The target is ribosome-binding factor A from Campylobacter jejuni.

Target sequence: MNPSEIKKLRTESILKELIPEALANLDDENLKNLCVVDVECKKGRYDAFVYLDKMFFNVHEQEKILSSLKKASRALQNYCMSEQGWYRCPNFHFKFDDRLEYQNHMDALFEKIKKDKNES

Starting nanobody, numbered sequentially along the chain: QVQLVETGGGLVQPGGSLRLSCTASGYSFGDYLMNWVRQAPGKGLEWLSGINGSGSLTYYVDSVKGRFTISRDNAKNTLYLQMNSLQPDDTAVYFCARFDVRGSYHSVKAYWGQGTQVTVSS

All structures here are computed rather than measured, so every effect on binding is a prediction.

## Mutant 1: position 31

Binder aspartate 31, in CDR1, changes to asparagine. The starting design has no reliable placement on the target, so Asp31 has no assignable partners. Predicted consequence of the mutation: binding as poor as before. Removing this charge leaves the placement unresolved, and the starting design remains the current lead.

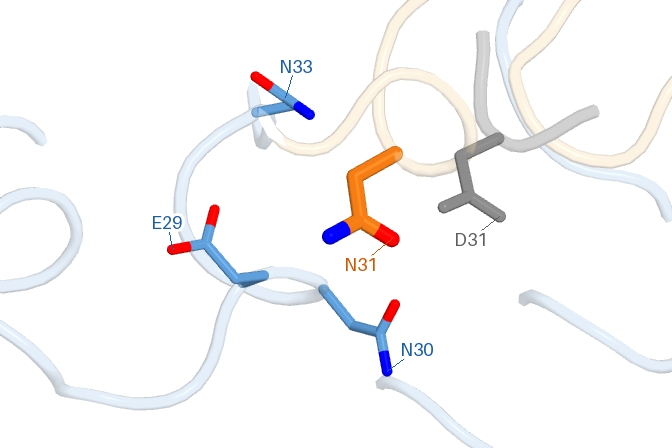
Aspartate 31 to asparagine near target Glu29, Asn30 and Asn33, with the old side chain gray, the new one orange and target residues blue. In every panel, a dashed line is a polar contact in that particular model; some don't hold up in repeat predictions, and the text doesn't count them.

## Mutant 2: position 54

Binder serine 54, a CDR2 residue whose partners are also unknown, changes to aspartate. Should the binder carry this mutation, its predicted affinity will stay just as low. No definite binding arrangement emerges, and the mutation is dropped.

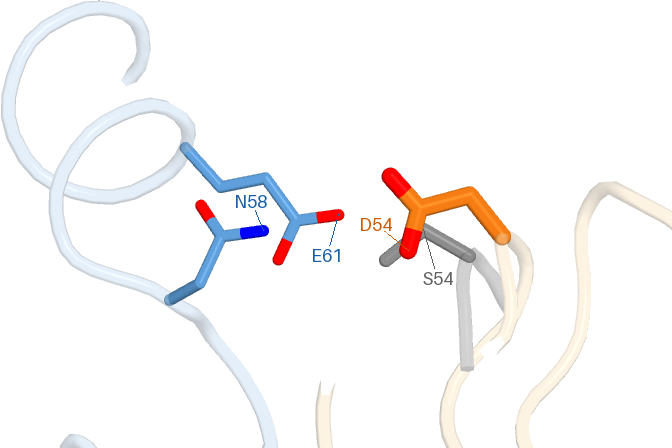
Serine 54 to aspartate, with target Asn58 and Glu61.

## Mutant 3: position 35

Binder asparagine 35 in CDR1, with no established contacts, changes to valine. Binding is modelled for this mutation, which helps. The nanobody now settles on the target, with Val35 against target Met106. A small nonpolar side chain probably suits this helical methionine better than an amide does. This mutant becomes the current lead.

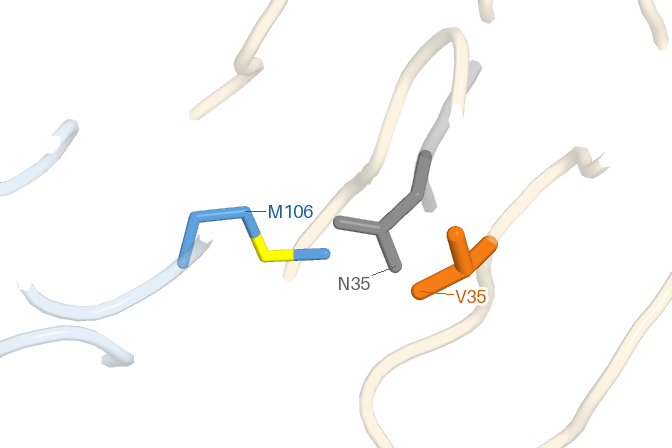
Asparagine 35 to valine, with target Met106.

## Mutant 4: position 102

Binder arginine 102, in CDR3, changes to lysine. The arginine lies against target Lys32 and Asn33 and hydrogen-bonds to the Lys32 backbone. Following the mutation, the binder is predicted to bind about as strongly as before.

Lys102 keeps only the packing against target Lys32, and binder His106 loses a hydrogen bond to target Glu17. Binder Val101, Ser104 and Tyr105 gain contacts with target Cys35, Pro20 and Val37, respectively, which may offset the losses. The current lead keeps arginine.

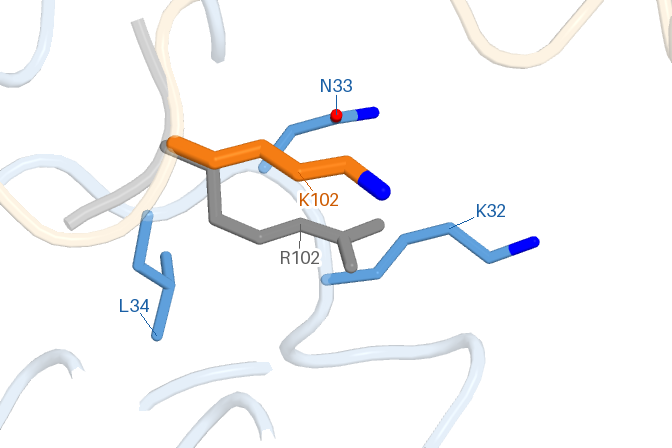
Arginine 102 to lysine, with target Lys32, Asn33 and Leu34.

## Mutant 5: positions 35, 53 and 56

The binder takes valine 35 back to asparagine, plus glycine 53 to leucine and serine 56 to aspartate in CDR2. Val35 touches target Met106, Gly53 has no consistent partner, and Ser56 hydrogen-bonds to target Asn58 and Glu61. With these mutations, the binder is expected to bind more tightly.

Asp56 rests against target Asn58 and hydrogen-bonds to it, while Leu53 only grazes target Glu61 and Asn35 hardly reaches target Met106. Binder Asn52 moves its hydrogen bond from the target Phe56 backbone to target Glu61. Binder Tyr32 and Leu33 gain packing against target Lys32 and Asn33, while binder Trp47 and Ser54 lose hydrogen bonds to target Asp107 and Glu61.

Position 35 is back to its starting residue, so the CDR2 pair appears sufficient to seat the nanobody, though neither mutation can be credited alone. This mutant becomes the current lead.

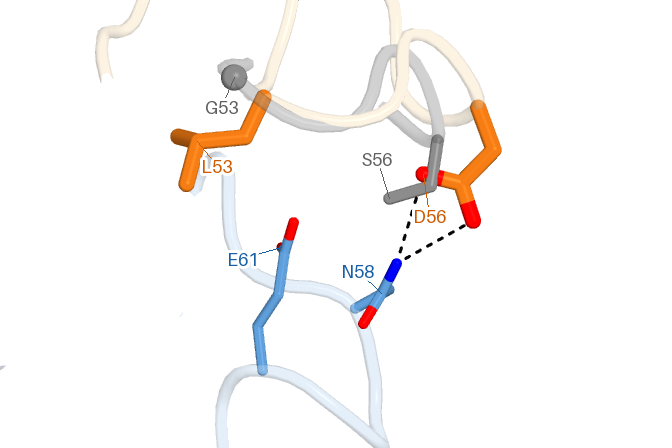
Serine 56 to aspartate and glycine 53 to leucine near target Asn58 and Glu61, with the old binder laid onto the new pose.

## Mutant 6: position 103

Binder glycine 103, in CDR3, changes to leucine. Its backbone hydrogen-bonds to the backbones of target Leu34 and Val36. Predicted consequence: greatly weakened binding. The nanobody no longer has a dependable placement, probably because such close backbone pairing leaves little room for a side chain. Glycine stays.

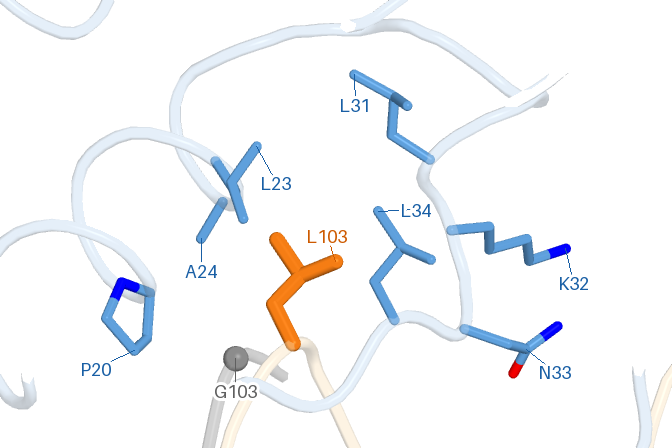
Glycine 103 to leucine, with target residues including Pro20, Ala24 and Leu34.

## Mutant 7: position 33

Binder leucine 33 in CDR1, which sits against target Asn33 and Phe56, changes to proline. Should the binder carry this mutation, its computed affinity will fall sharply. The complex becomes too uncertain for contacts to be read. Proline lacks leucine's reach and constrains the backbone, and either could be responsible. Leucine is retained.

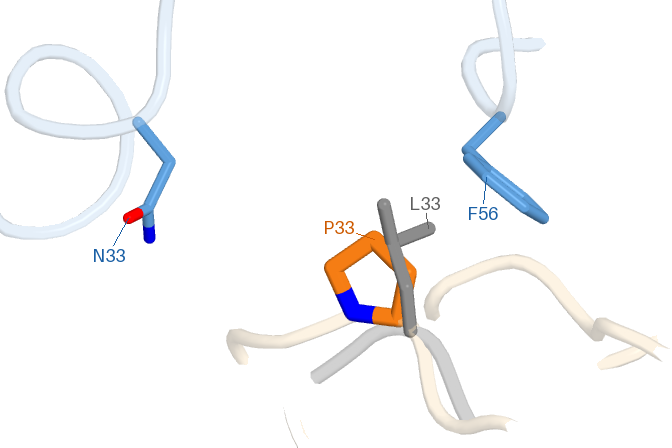
Leucine 33 to proline, with target Asn33 and Phe56.

## Mutant 8: position 57

Binder leucine 57, in CDR2, changes to phenylalanine. The leucine lies along the target loop at Phe56, Phe57 and Asn58. Binding is modelled for this mutation, which hurts it severely. No clear docking arrangement remains. Both side chains are hydrophobic, so the rigid ring may simply be the wrong shape. The current lead is unchanged.

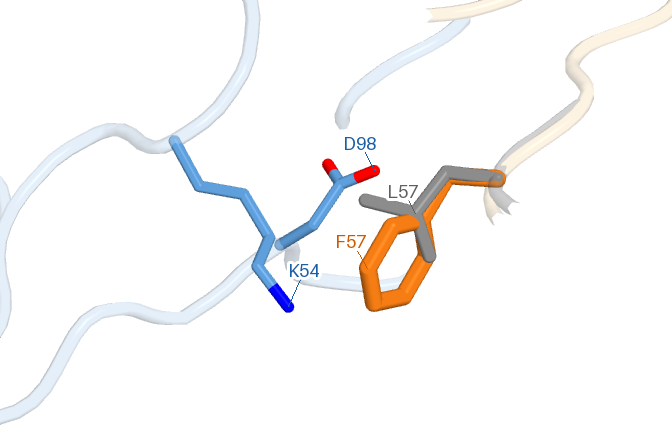
Leucine 57 to phenylalanine near target Lys54 and Asp98, with the old binder superimposed on the new pose.

## Mutant 9: positions 54, 59 and 103

The binder takes serine 54 to tyrosine, tyrosine 59 to valine and glycine 103 to isoleucine. Ser54 brushes target Asn58 and Glu61. Tyr59 contacts target Met55, Phe56 and Tyr102 and hydrogen-bonds to the Phe56 backbone, while Gly103 pairs with target Leu34 and Val36. Following these mutations, the binder is predicted to bind far more weakly.

Its position is now undefined. Losing the Tyr59 ring and crowding position 103 are both plausible causes, but cannot be separated. None of the mutations is kept.

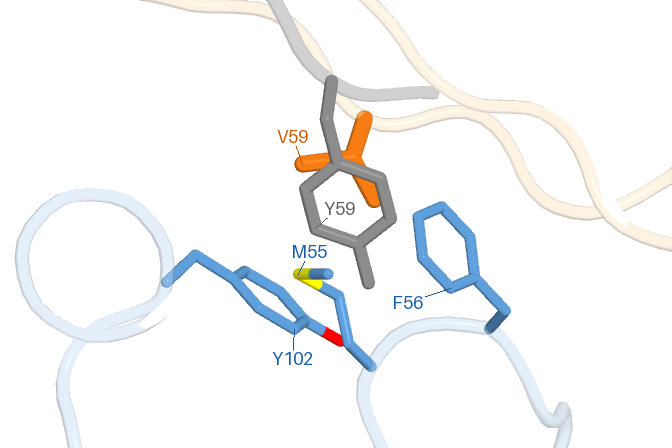
Tyrosine 59 to valine, with target Met55, Phe56 and Tyr102.

## Mutant 10: position 51

Binder isoleucine 51 in CDR2, in marginal contact with target Phe56, changes to tryptophan. With this mutation, the binder is expected to bind much less tightly. It loses its settled orientation, which so slight a contact does not explain. The bulky ring might disturb CDR2 itself. Isoleucine stays.

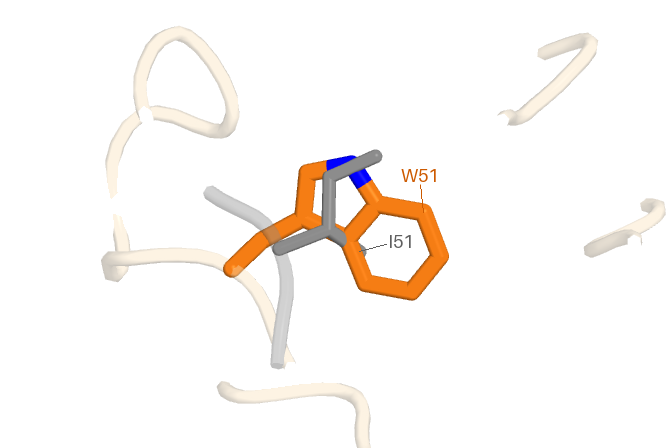
Isoleucine 51 to tryptophan, with the old binder laid onto the new pose and no target residue close enough to draw.

## Mutant 11: position 53

Binder leucine 53, which only grazes target Glu61, changes to threonine. Predicted consequence: roughly preserved binding.

Thr53 hydrogen-bonds to target Glu61 while binder Asn52 stops doing so. Binder Trp47 and Tyr105 gain packing against target Tyr102 and Leu100, but binder Leu45 and Val101 lose it against target Lys114 and Leu109. These exchanges seem to cancel, and the current lead keeps leucine.

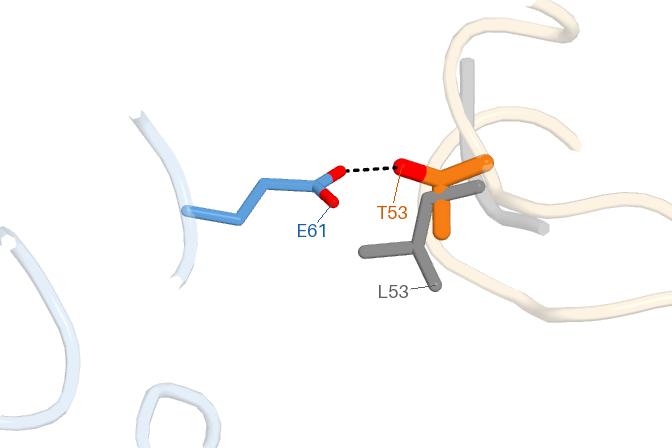
Leucine 53 to threonine, with target Glu61.

## Mutant 12: positions 31, 102, 106 and 107

The binder takes aspartate 31 to asparagine and, in CDR3, arginine 102 to lysine, histidine 106 to tyrosine and serine 107 to asparagine. The old contacts are faint: Asp31 with target Lys32, Arg102 with target Pro20, Ala24 and Leu34, and His106 with target Lys112. Ser107 has no regular partner. Should the binder carry these mutations, its predicted affinity will rise.

Asn31 hydrogen-bonds to target Glu29, and Lys102 rests against target Ala24. Tyr106 still only skims target Lys112, and Asn107 finds no lasting contact. An amide can donate a hydrogen bond to a glutamate that aspartate would repel, which may contribute. However, the mutations at 31 and 102 each make little difference alone in earlier backgrounds, so the credit goes to the set. This mutant becomes the current lead.

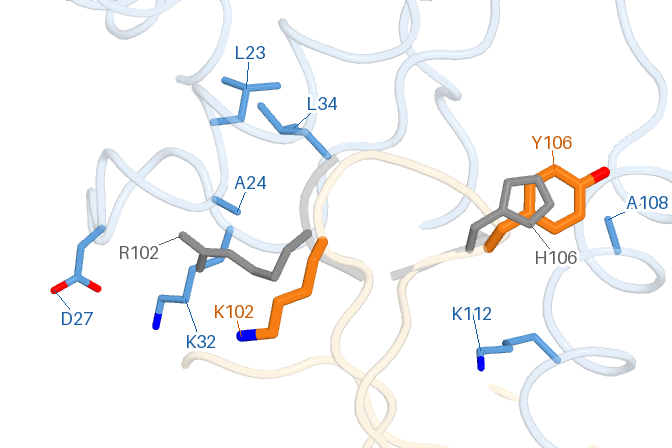
Arginine 102 to lysine and histidine 106 to tyrosine, with target residues including Ala24, Leu34 and Lys112.

## Mutant 13: position 101

Binder valine 101, in CDR3, changes to arginine. The valine touches target Asn33 and Leu109, and its backbone hydrogen-bonds to that asparagine. Binding is modelled for the mutation, which hurts it badly. No trustworthy arrangement survives, suggesting that a long, charged side chain fits poorly beside target Leu109. Valine is retained.

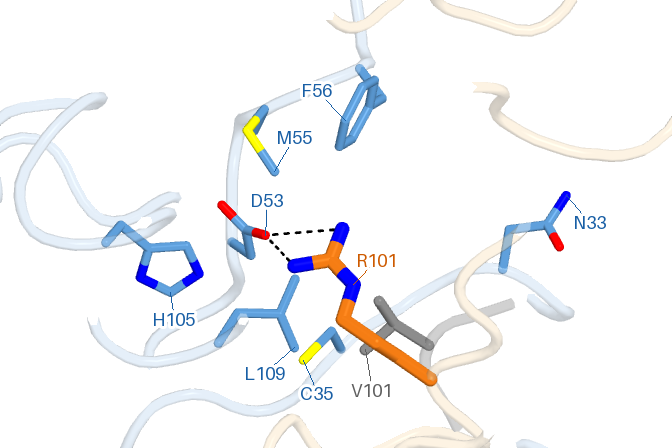
Valine 101 to arginine, with target residues including Asn33, Phe56 and Leu109.

## Mutant 14: positions 32, 57, 103 and 108

The binder takes tyrosine 32 to tryptophan, leucine 57 to serine, glycine 103 to phenylalanine and valine 108 to glutamate. Tyr32 contacts target Lys32, Leu57 lines target Phe56 through Asn58, Gly103 pairs with the target backbone, and Val108 meets target Leu109 and Ile113. Following these mutations, the binder is predicted to bind much more weakly.

Its placement becomes unreliable. Polar groups at hydrophobic contacts and bulk at position 103 could each be responsible. The current lead stands.

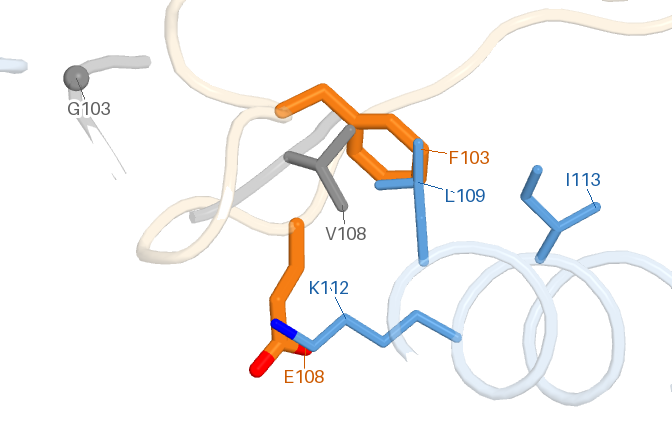
Glycine 103 to phenylalanine and valine 108 to glutamate, with target Leu109, Lys112 and Ile113 and the old binder overlaid on the new pose.

## Mutant 15: position 52

Binder asparagine 52, in CDR2, changes to isoleucine. The asparagine sits against target Phe56 and hydrogen-bonds to target Glu61. With this mutation, the binder is expected to bind far less tightly. The complex is no longer well defined. Isoleucine's side chain cannot hydrogen-bond to the glutamate, and its branching may also crowd the loop. Asparagine stays.

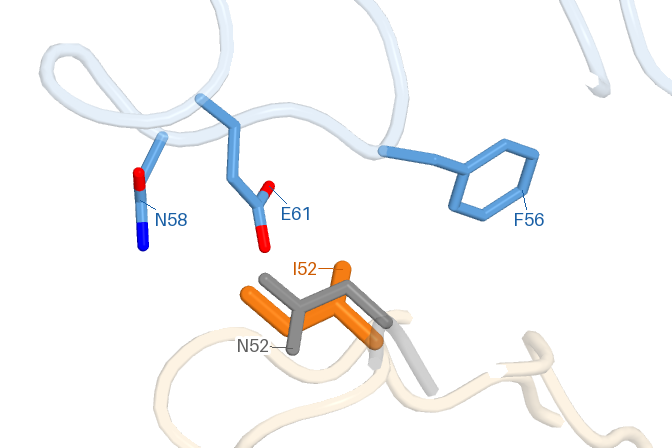
Asparagine 52 to isoleucine, with target Phe56, Asn58 and Glu61.

## Mutant 16: positions 50, 53 and 103

The binder takes glycine 50 to tryptophan, leucine 53 to asparagine and glycine 103 to methionine. Gly50 and Leu53 lightly touch target Phe56 and Glu61, respectively, and Gly103 bonds to the target backbone. Predicted consequence: severely weakened binding.

No convincing placement remains, as in every mutant that replaces Gly103. Crowding there is a likely cause, although the other mutations may contribute. All are discarded.

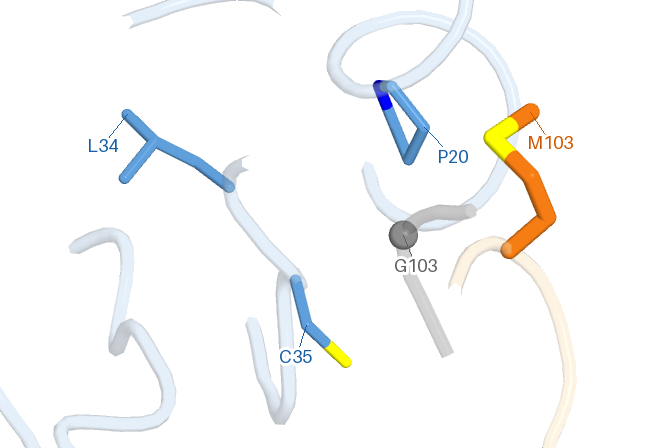
Glycine 103 to methionine, with target Pro20, Leu34 and Cys35.

## Mutant 17: position 53

Binder leucine 53, still at the fringe of target Glu61, changes to histidine. Should the binder carry this mutation, its predicted affinity will fall.

His53 takes over the hydrogen bond to target Glu61 from binder Asn52. Threonine makes the same exchange without a clear penalty, so this alone is an unlikely explanation. Binder Asp56 and Val108 also lose packing against target Asn58 and Leu109, while binder Trp47, Phe95 and Phe99 gain it against target Tyr102, Lys117 and Leu109. These mixed changes do not clearly explain the result. Leucine is kept.

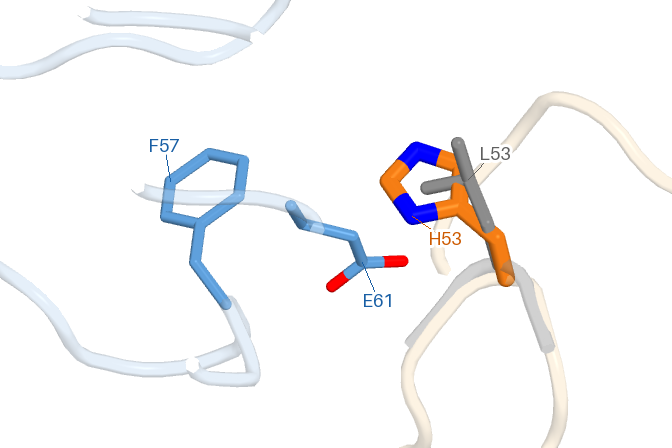
Leucine 53 to histidine, with target Phe57 and Glu61.

## What the predictions favor

The best design is mutant 12: QVQLVETGGGLVQPGGSLRLSCTASGYSFGNYLMNWVRQAPGKGLEWLSGINLSGDLTYYVDSVKGRFTISRDNAKNTLYLQMNSLQPDDTAVYFCARFDVKGSYYNVKAYWGQGTQVTVSS

It differs from the start at Asn31, Leu53, Asp56, Lys102, Tyr106 and Asn107. Its predicted binding is far better, though the modelled interface is only moderately certain.

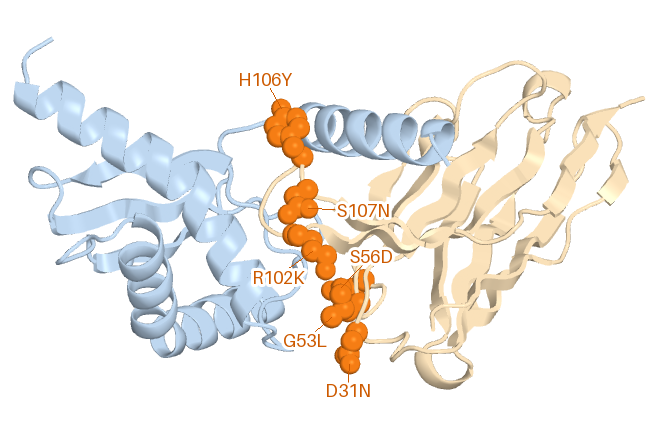
The whole final complex, with the target pale blue, the binder pale orange and side chains that differ from the start as orange spheres.

Along the target stretch from Glu29 to Val36, the predictions favor a close approach by CDR1 and CDR3. Binder Gly103 pairs backbone to backbone, compact Val101 and Leu33 supply packing, and the Asn31 amide meets target Glu29.

Around target Phe56, Asn58 and Glu61, they favor a mixed CDR2 surface: aliphatic Leu57, aromatic Tyr59, and short hydrogen-bonding side chains at Asn52 and Asp56. Binder position 53 accepts leucine or threonine, while histidine fares worse.

The target helix from His105 to Lys117 is covered by nonpolar and aromatic binder residues: Phe99, Tyr105 and Val108 in CDR3, and framework Val37, Leu45, Trp47 and Trp112. None is mutated alone, so their role is inferred from contacts.

The predictions argue against bulky replacements at binder positions 51 and 103, proline at 33, isoleucine at 52, phenylalanine at 57 and arginine at 101. They also show no gain from a new hydrogen bond to target Glu61 that merely displaces the one from binder Asn52.